The target was an acyl carrier protein from Actinomycetes.

Target sequence: MDQAFVDTLRPHLRYLTPEQELRPEDRLRDLGLNSMQAIDLVFDLEDNCGVTLPDDQLTDANFETAGSLWAAVESARSASLQDAR

Starting minibinder sequence: SEEERAAYRAINKVYEAIELAKKGEITEEKTRRIVGVVKFLAALLADAPELRKALIEALQKAIESGAFSKEISESFAEVVKSLKQ

The predicted pose of the binder on its target:
């Protein structure tokens, strides 16, 4: 997971302390991400990481863990960059 | 509340998108992302009549603006229909 993604996600994780490392297996709901915070996070990902999640990727499964969300972000980024050669 | 803040952020993004679309300064990809977020938000607002009304008003203004493609305007109209239930 790259640093821009981690830095964008951390403020939405109320129960993740500054000394804790965010791991792919960490469950976002257990760290304090609710459905409304997920909406803010989608906009922050666009603003901070330049990533547009397709509307079919806005699912509960994709927001289950940091790793599943990163996989959706990475997939969306790769699709965009394929045209930017 | 945090839930209200997230909902109003999404509503403000709709108004911002209207202004950008009038200028021709918004991409179809970014517009589809907003559609996805408002669909997701609409599912969460079943018990929030004031927020539902605010979202309906914003989406109706987006439709009435004529600034979006037919496909996007129809997607906004579908969300308005779901919110009126």
């Amino acid at each position: 997971m790259d640093q821009a993604f981690v830095d964008t996600l951390r403020p939405h994780l109320r129960y993740l302390t500054p000394e804790q490392e965010l791991r792919p297996e960490d469950r976002l709901r257990d760290l304090g991400l609710n459905s409304m915070q997920a909406i803010d996070l989608v906009f922050d990902l666009e603003d901070n990481c330049g990533v547009t999640l397709p509307d079919d990727q806005l699912t509960d499964a994709n927001f289950e863990t940091a790793g599943s969300l990163w996989a959706a972000v990475e997939s969306a980024r790769s699709a965009s960059l394929q045209d930017a050669r | 509340s945090e839930e209200e803040r997230a909902a109003y952020r999404a509503i403000n993004k709709v108004y911002e998108a209207i202004e950008l679309a009038k200028k021709g300064e918004i991409t179809e990809e970014k517009t589809r992302r907003i559609v996805g977020v408002v669909k997701f938000l609409a599912a969460l607002l079943a018990d929030a009549p004031e927020l539902r009304k605010a979202l309906i008003e914003a989406l109706q203004k987006a439709i009435e603006s004529g600034a979006f493609s037919k496909e996007i305007s129809e997607s906004f109209a579908e969300v308005v229909k779901s919110l009126k239930q």

All structures and effects described here came from comparing computational predictions, and none was measured.

## Candidate 1: Arg9Tyr

In the starting binder, Arg9 on helix 1 formed salt bridges with target Asp40, Asp44 and Asp47, hydrogen-bonded to the Asp40 backbone and lay against Phe43. Arg9Tyr was expected to reduce affinity, so the starting design remained the parent. The candidate could not be placed reliably on the target. A neutral tyrosine probably could not stand in for a positive charge facing this acidic cluster.

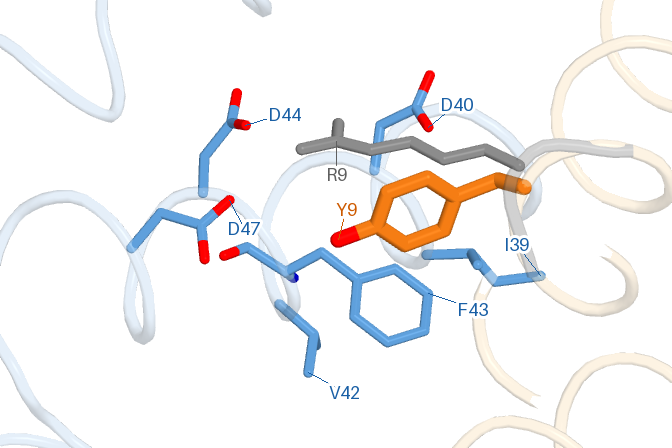
Arg9Tyr overlaid on the parent's pose, with the old side chain gray, the new one orange, and target Ile39, Asp40, Val42, Phe43, Asp44 and Asp47 blue. These views use one predicted model apiece and draw its polar contacts as dashes; the discussion ignores those that don't recur across predictions.

## Candidate 2: Val37Thr/Leu44Asn

Val37Thr/Leu44Asn put polar groups on helix 2, where Val37 had touched target Phe43 and Leu44 had met target Ser35 and Met36. Affinity was expected to stay about the same, and the parent was retained. The modelled binding arrangement was too uncertain to show what either new side chain did.

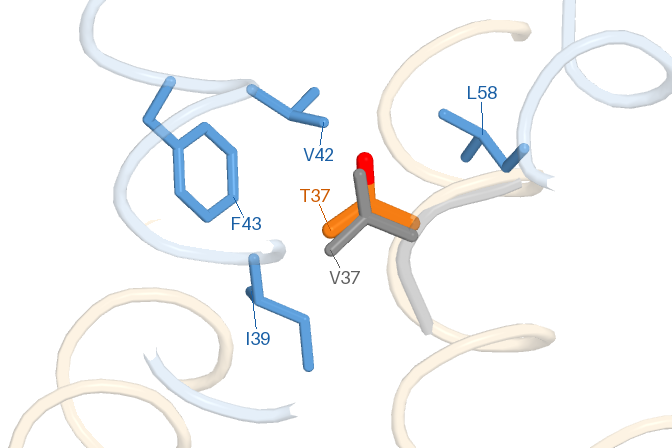
Val37Thr beside target Ile39, Val42, Phe43 and Leu58.

## Candidate 3: Arg33Gln/Phe40Ile

On helix 2, Arg33 had formed a salt bridge with target Glu46 and touched Thr52, while Phe40 had rested on target Ile39. Arg33Gln/Phe40Ile was expected to enhance affinity greatly and became the parent.

Gln33 lay against target Val42, Phe43, Thr52 and Leu53, and Ile40 reached target Leu58 as well as Ile39. Binder Arg32 also gained contact with the target loop at Pro54 and Asp55, including a hydrogen bond between its backbone and that of Asp55. The smaller side chains may have let helix 2 settle closer to this loop, although their contributions were not separated.

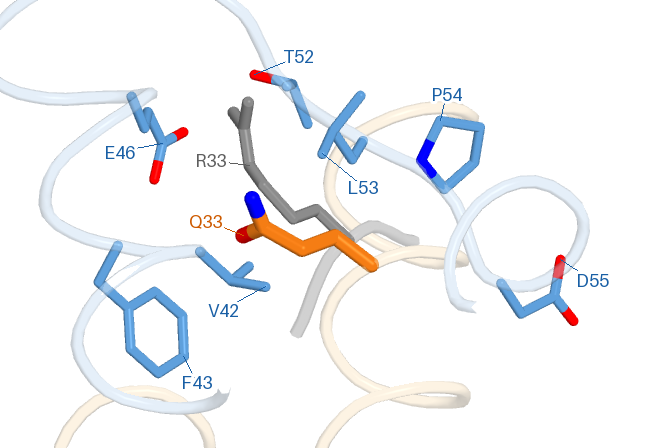
Arg33Gln with target Val42, Phe43, Glu46 and the loop from Thr52 to Asp55.

## Candidate 4: Ala6Phe/Leu41Trp

Ala6Phe/Leu41Trp added an aromatic residue to each helix. Both original residues had contacted target Met36, and Leu41 had also touched target Ile39. The pair was expected to reduce affinity and was not kept. Phe6 extended to target Gln37 and Asp40, and Trp41 kept the leucine's partners, but binder Arg32 no longer rested against target Asp55. The added bulk around Met36 may have shifted the binder.

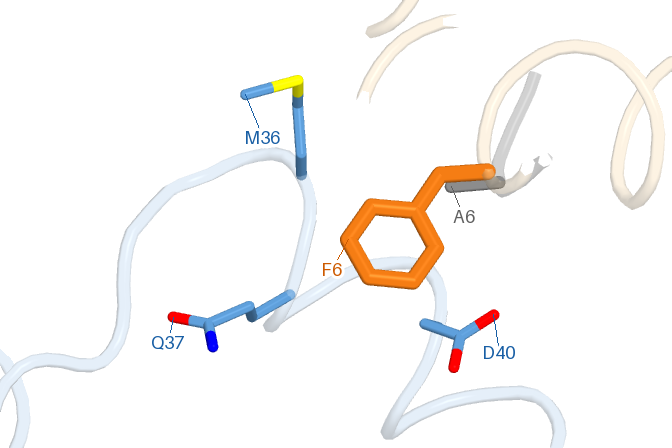
Ala6Phe near target Met36, Gln37 and Asp40.

## Candidate 5: Gln33Glu

Gln33Glu gave a negative charge to the binder residue lying among target Val42, Phe43, Thr52 and Leu53. A reduction in affinity was expected, and Gln33 stayed. Glu33 hydrogen-bonded to the backbone of target Leu53, but lost Phe43 and sat close to Glu46. Because glutamate and glutamine are nearly alike in shape, repulsion from Glu46 and the cost of burying a charge were the likely causes.

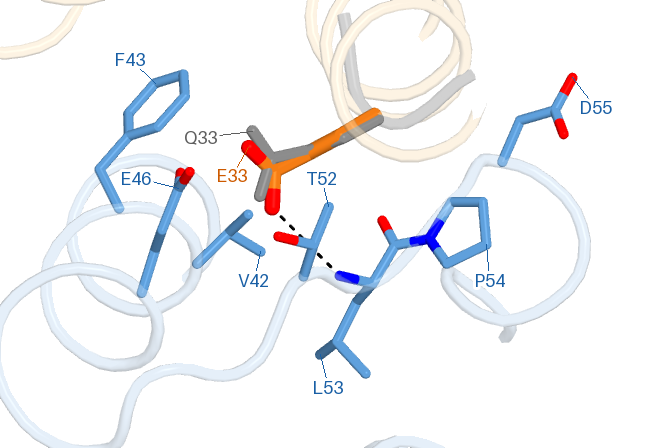
Gln33Glu among target Val42, Phe43, Glu46, Thr52 and Leu53.

## Candidate 6: Gly36Trp/Leu41Ile

Gly36 on helix 2 had only grazed target Asp55 and Leu58, whereas Leu41 had sat against target Met36 and Ile39. Gly36Trp/Leu41Ile was expected to reduce affinity sharply and was discarded. Ile41 kept the same partners, and Trp36 reached target Val42 and Leu58. However, binder Arg32 lost its contact with target Pro54 and its backbone bond to Asp55, and binder Gln33 lost target Phe43. The tryptophan plausibly wedged the helix away from the loop, though an effect of Ile41 could not be excluded.

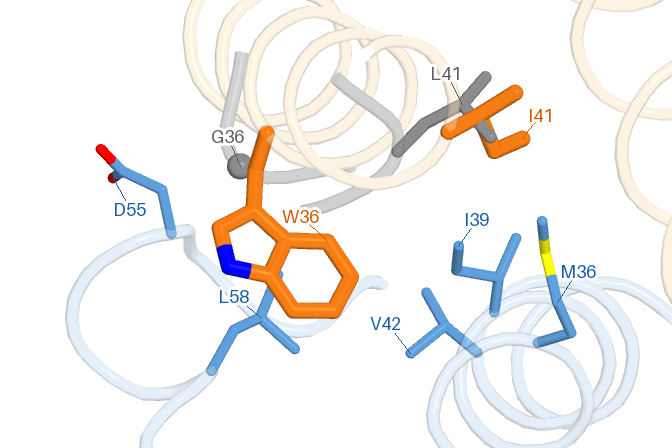
Gly36Trp/Leu41Ile with target Met36, Ile39, Val42, Asp55 and Leu58.

## Candidate 7: Val37Lys/Leu44His

Val37Lys/Leu44His replaced a valine that covered target Ile39 and Phe43 and a leucine that adjoined target Ser35 and Met36. The expected result was a large reduction in affinity, leaving the parent in place. No dependable model of the complex emerged. Lysine would be poorly suited to the nonpolar surface beneath the valine, but the histidine may also have contributed.

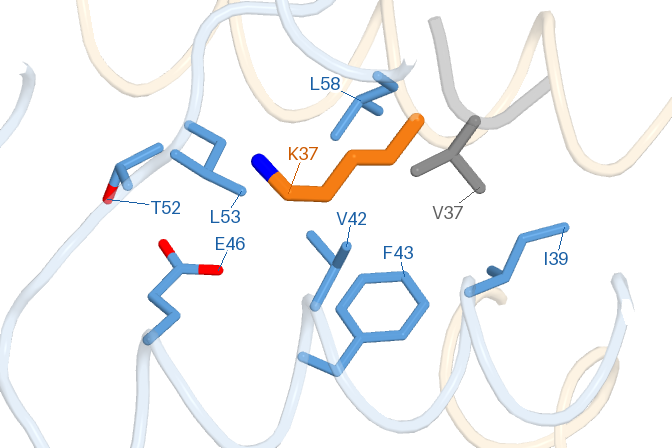
Val37Lys shown with target Ile39, Val42, Phe43, Glu46 and Leu58.

## Candidate 8: Arg32Met/Ile40Ser

Binder Arg32 had lain along target Pro54 and Asp55, holding the latter by a salt bridge and a backbone hydrogen bond. Binder Ile40 had spanned target Ile39 and Leu58. Arg32Met/Ile40Ser was expected to reduce affinity and was set aside.

Met32 preserved the loop packing and backbone bond but could not form the salt bridge, and binder Lys39 paired with Asp55 instead. Ser40 fell short of Leu58, and binder Val37 lost target Ile39. Thinner hydrophobic packing was a plausible cause, alongside the loss of the arginine.

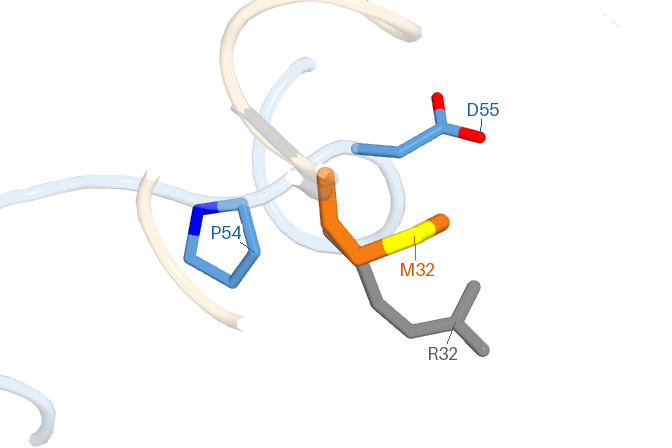
Arg32Met next to target Pro54 and Asp55.

## Candidate 9: Arg32Trp/Gln33Ile

Arg32Trp/Gln33Ile altered neighbors on helix 2, the first engaging target Pro54 and Asp55 and the second target Val42, Phe43, Thr52 and Leu53. Together the mutations were expected to reduce affinity severely, and neither was kept. The binder's position was too uncertain to assign new contacts. A bulky ring beside a branched side chain may have fitted poorly where the helix approached the loop.

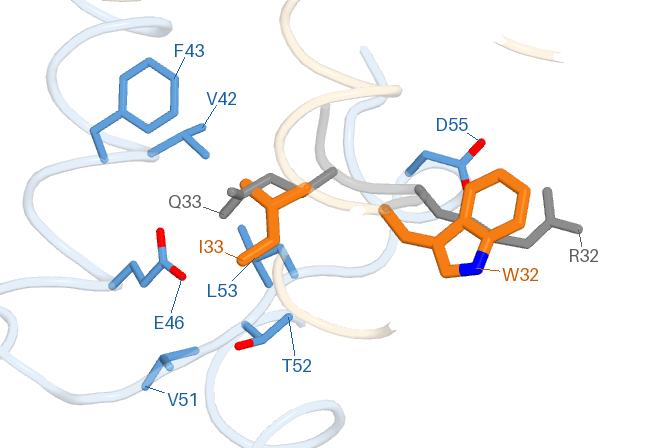
Arg32Trp/Gln33Ile with target Val42, Phe43, Glu46, Thr52, Leu53 and Asp55.

## Candidate 10: Glu29Met/Leu44Asn

Toward opposite ends of helix 2, Glu29 had touched target Thr52 and Leu44 had met target Ser35 and Met36. Glu29Met/Leu44Asn was expected to enhance affinity, and both mutations passed into the new parent.

Met29 contacted target Thr52 and Pro54 and, in this model, Ala76, Ala79, Ser80 and Asp83. Asn44 only brushed the leucine's former partners, and binder Arg32 lost its packing against target Asp55. The methionine's flexible, nonpolar reach seemed the likelier source of the gain, but it was not tested alone.

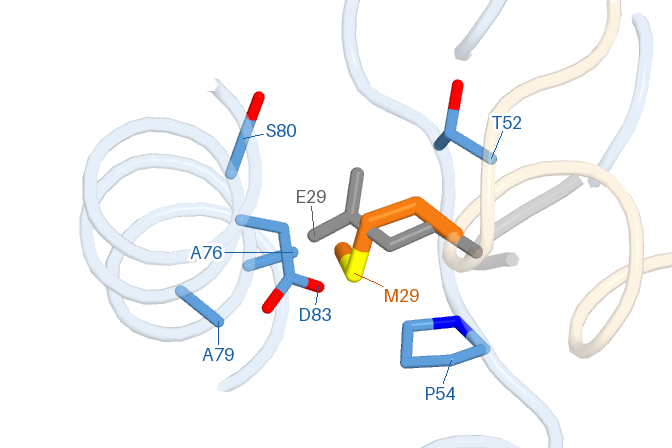
Glu29Met with target Thr52, Pro54, Ala76, Ala79, Ser80 and Asp83.

## Candidate 11: Lys30Asn/Ile40Gly

Binder Lys30 had formed a salt bridge with target Glu46 and touched Thr52, while Ile40 had contacted target Ile39 and Leu58. Affinity was expected to be much reduced by Lys30Asn/Ile40Gly, which was not adopted.

Asn30 hydrogen-bonded to Thr52, but the salt bridge was gone and Gly40 scarcely reached Ile39. Binder Arg32 gained a salt bridge to target Asp56, and binder Gln33 traded its contact with target Phe43 for hydrogen bonds to Glu46 and the Leu53 backbone. These polar gains apparently did not offset the losses, and glycine may also have destabilized the helix.

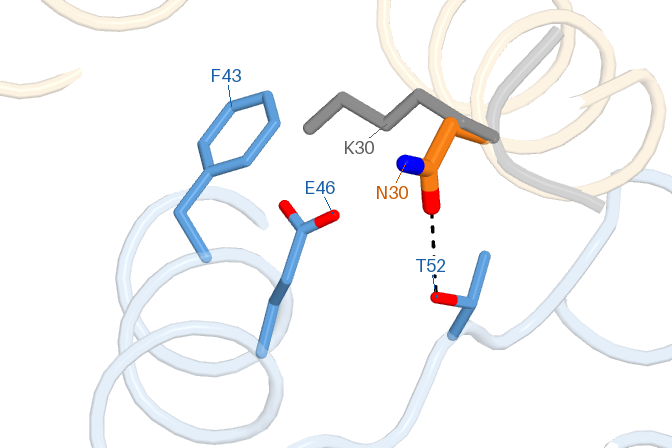
Lys30Asn near target Phe43, Glu46 and Thr52.

## Candidate 12: Ala6Ile

Ala6Ile enlarged a helix 1 residue whose only partner had been target Met36. This single mutation was expected to enhance affinity and was carried forward. Ile6 touched target Met36, Gln37, Ile39 and Asp40, probably filling space that alanine had left open. That appeared to outweigh the approach of binder Glu2 to target Asp40 and the loss of contacts from binder Met29 to target Ser80 and binder Ile34 to target Phe43. Phenylalanine had also widened the contacts here in candidate 4, so either its shape or the accompanying Trp41 may have been the liability.

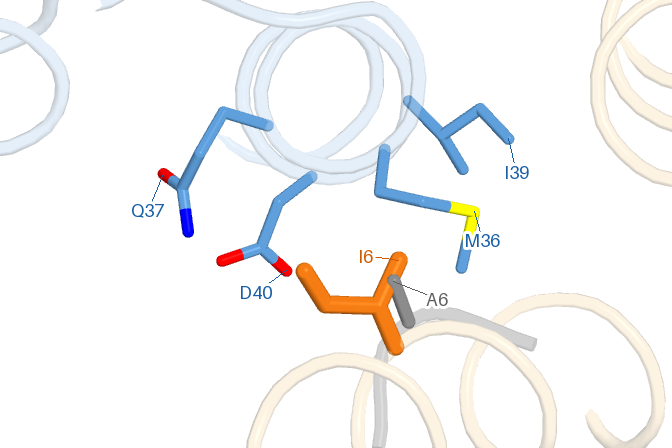
Ala6Ile beside target Met36, Gln37, Ile39 and Asp40.

## Candidate 13: Met29Gln/Ile40Tyr

In the parent, Met29 rested on target Thr52 and Pro54, and Ile40 on target Ile39 and Leu58. Met29Gln/Ile40Tyr was dropped because it was expected to reduce affinity. Gln29 hydrogen-bonded to the Thr52 backbone but lost Pro54. Tyr40 touched target Ser35 and Ile39 while missing Leu58, as the original phenylalanine had, and binder Val37 lost Ile39. Either mutation could have cost useful nonpolar contact with the loop.

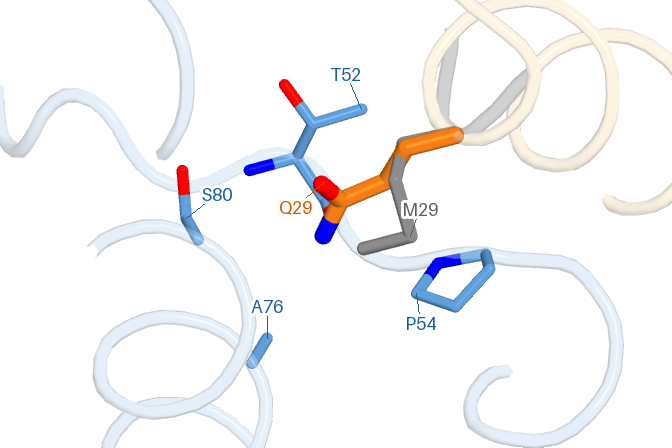
Met29Gln with target Thr52, Pro54, Ala76 and Ser80.

## Candidate 14: Glu3Leu/Gln33His

Glu3Leu/Gln33His changed a helix 1 contact with target Met36 and the helix 2 contact with target Val42, Phe43, Thr52 and Leu53. A steep reduction in affinity was expected, so the parent stood. Leu3 still met Met36, while His33 hydrogen-bonded to the Leu53 backbone but lost Val42. Binder Ala10 gained target Phe43, whereas binder Ile6 and Val37 lost target Gln37 and Ile39, respectively. The rigid ring may have fitted less well than glutamine, though these shifts did not clearly explain so large an effect.

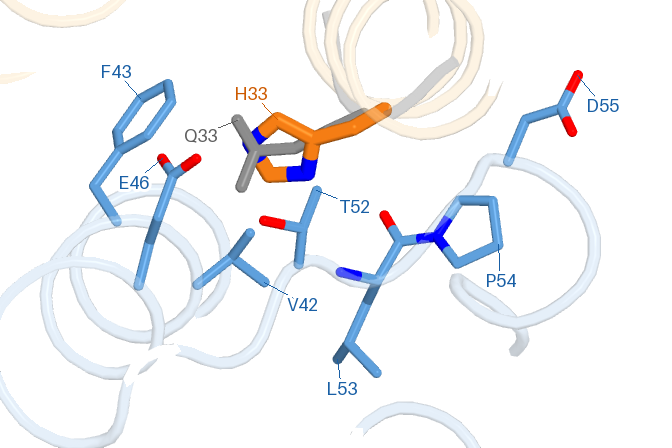
Gln33His among target Val42, Phe43, Glu46, Thr52 and Leu53.

## Candidate 15: Glu2Asn

Glu2, at the start of helix 1, had hydrogen-bonded to target Gln37 while lying near the like charge of Asp40. Glu2Asn was expected to leave affinity essentially unchanged and was not retained. Asn2 made only glancing contact with Gln37. Relief of repulsion may have balanced the lost bond, or this peripheral position may have mattered little.

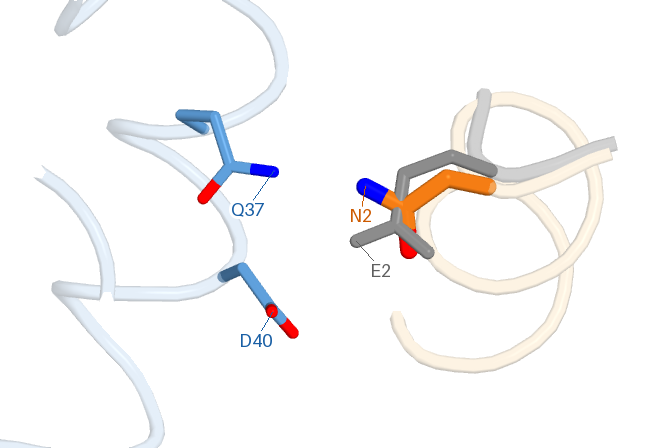
Glu2Asn near target Gln37 and Asp40.

## Candidate 16: Glu3Lys/Ala10Val

On helix 1, Glu3 had touched target Met36, and Ala10 had skimmed target Ile39 and Phe43. No appreciable change in affinity was expected from Glu3Lys/Ala10Val, and the parent was kept. Lys3 maintained the Met36 contact despite its reversed charge, and Val10 settled against Phe43. Binder Ile40 gained target Ser35 while binder Ile6 lost target Gln37, suggesting a roughly even exchange.

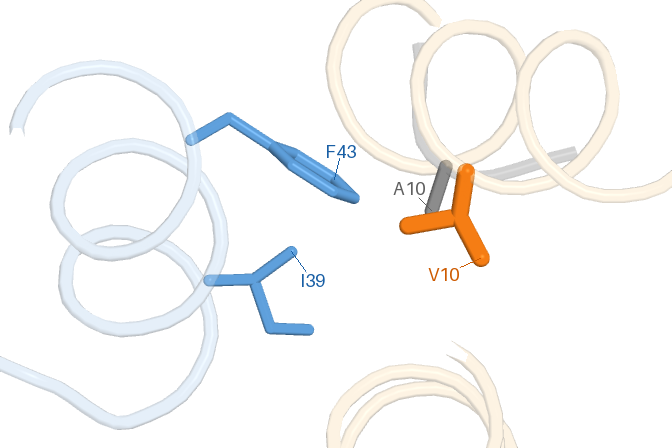
Ala10Val beside target Ile39 and Phe43.

## Final design and target preferences

Candidate 12 was the best design overall. It carried Ala6Ile/Glu29Met/Arg33Gln/Phe40Ile/Leu44Asn, which together were expected to enhance affinity greatly over the start.

Final sequence: SEEERIAYRAINKVYEAIELAKKGEITEMKTRQIVGVVKILAANLADAPELRKALIEALQKAIESGAFSKEISESFAEVVKSLKQ

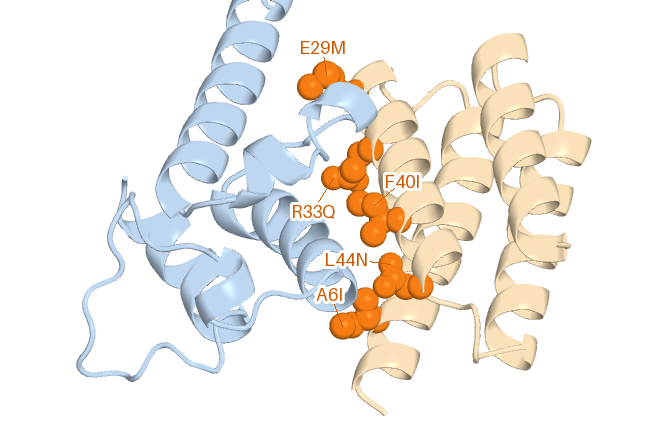
The final complex, with the target pale blue, the binder pale orange and side chains that differ from the start as orange spheres.

The predictions favored medium-sized aliphatic side chains over the target's hydrophobic surface of Met36, Ile39, Val42, Phe43 and Leu58. Binder Ile6, Val37, Ile40 and Leu41 supplied these, although only Ile6 was tested alone. Positive charges were favored opposite the surrounding acidic residues: binder Arg9 faced target Asp40, Asp44 and Asp47, Lys30 faced target Glu46, and Arg32 faced target Asp55. Along the target loop, the preferred binder had a nonpolar Met29, a neutral Gln33 and a backbone hydrogen bond from residue 32. Binder positions 2, 3, 10 and 44 appeared more tolerant.

The predictions disfavored replacing Arg9 with tyrosine or placing an acid at binder position 33 beside target Glu46. With less certainty, since the mutations came in pairs, they also argued against large rings at binder positions 6, 32, 33, 36, 40 and 41, a charge at 37, and very small residues at 40. New hydrogen bonds repeatedly failed to improve predicted affinity when nonpolar packing was lost in exchange.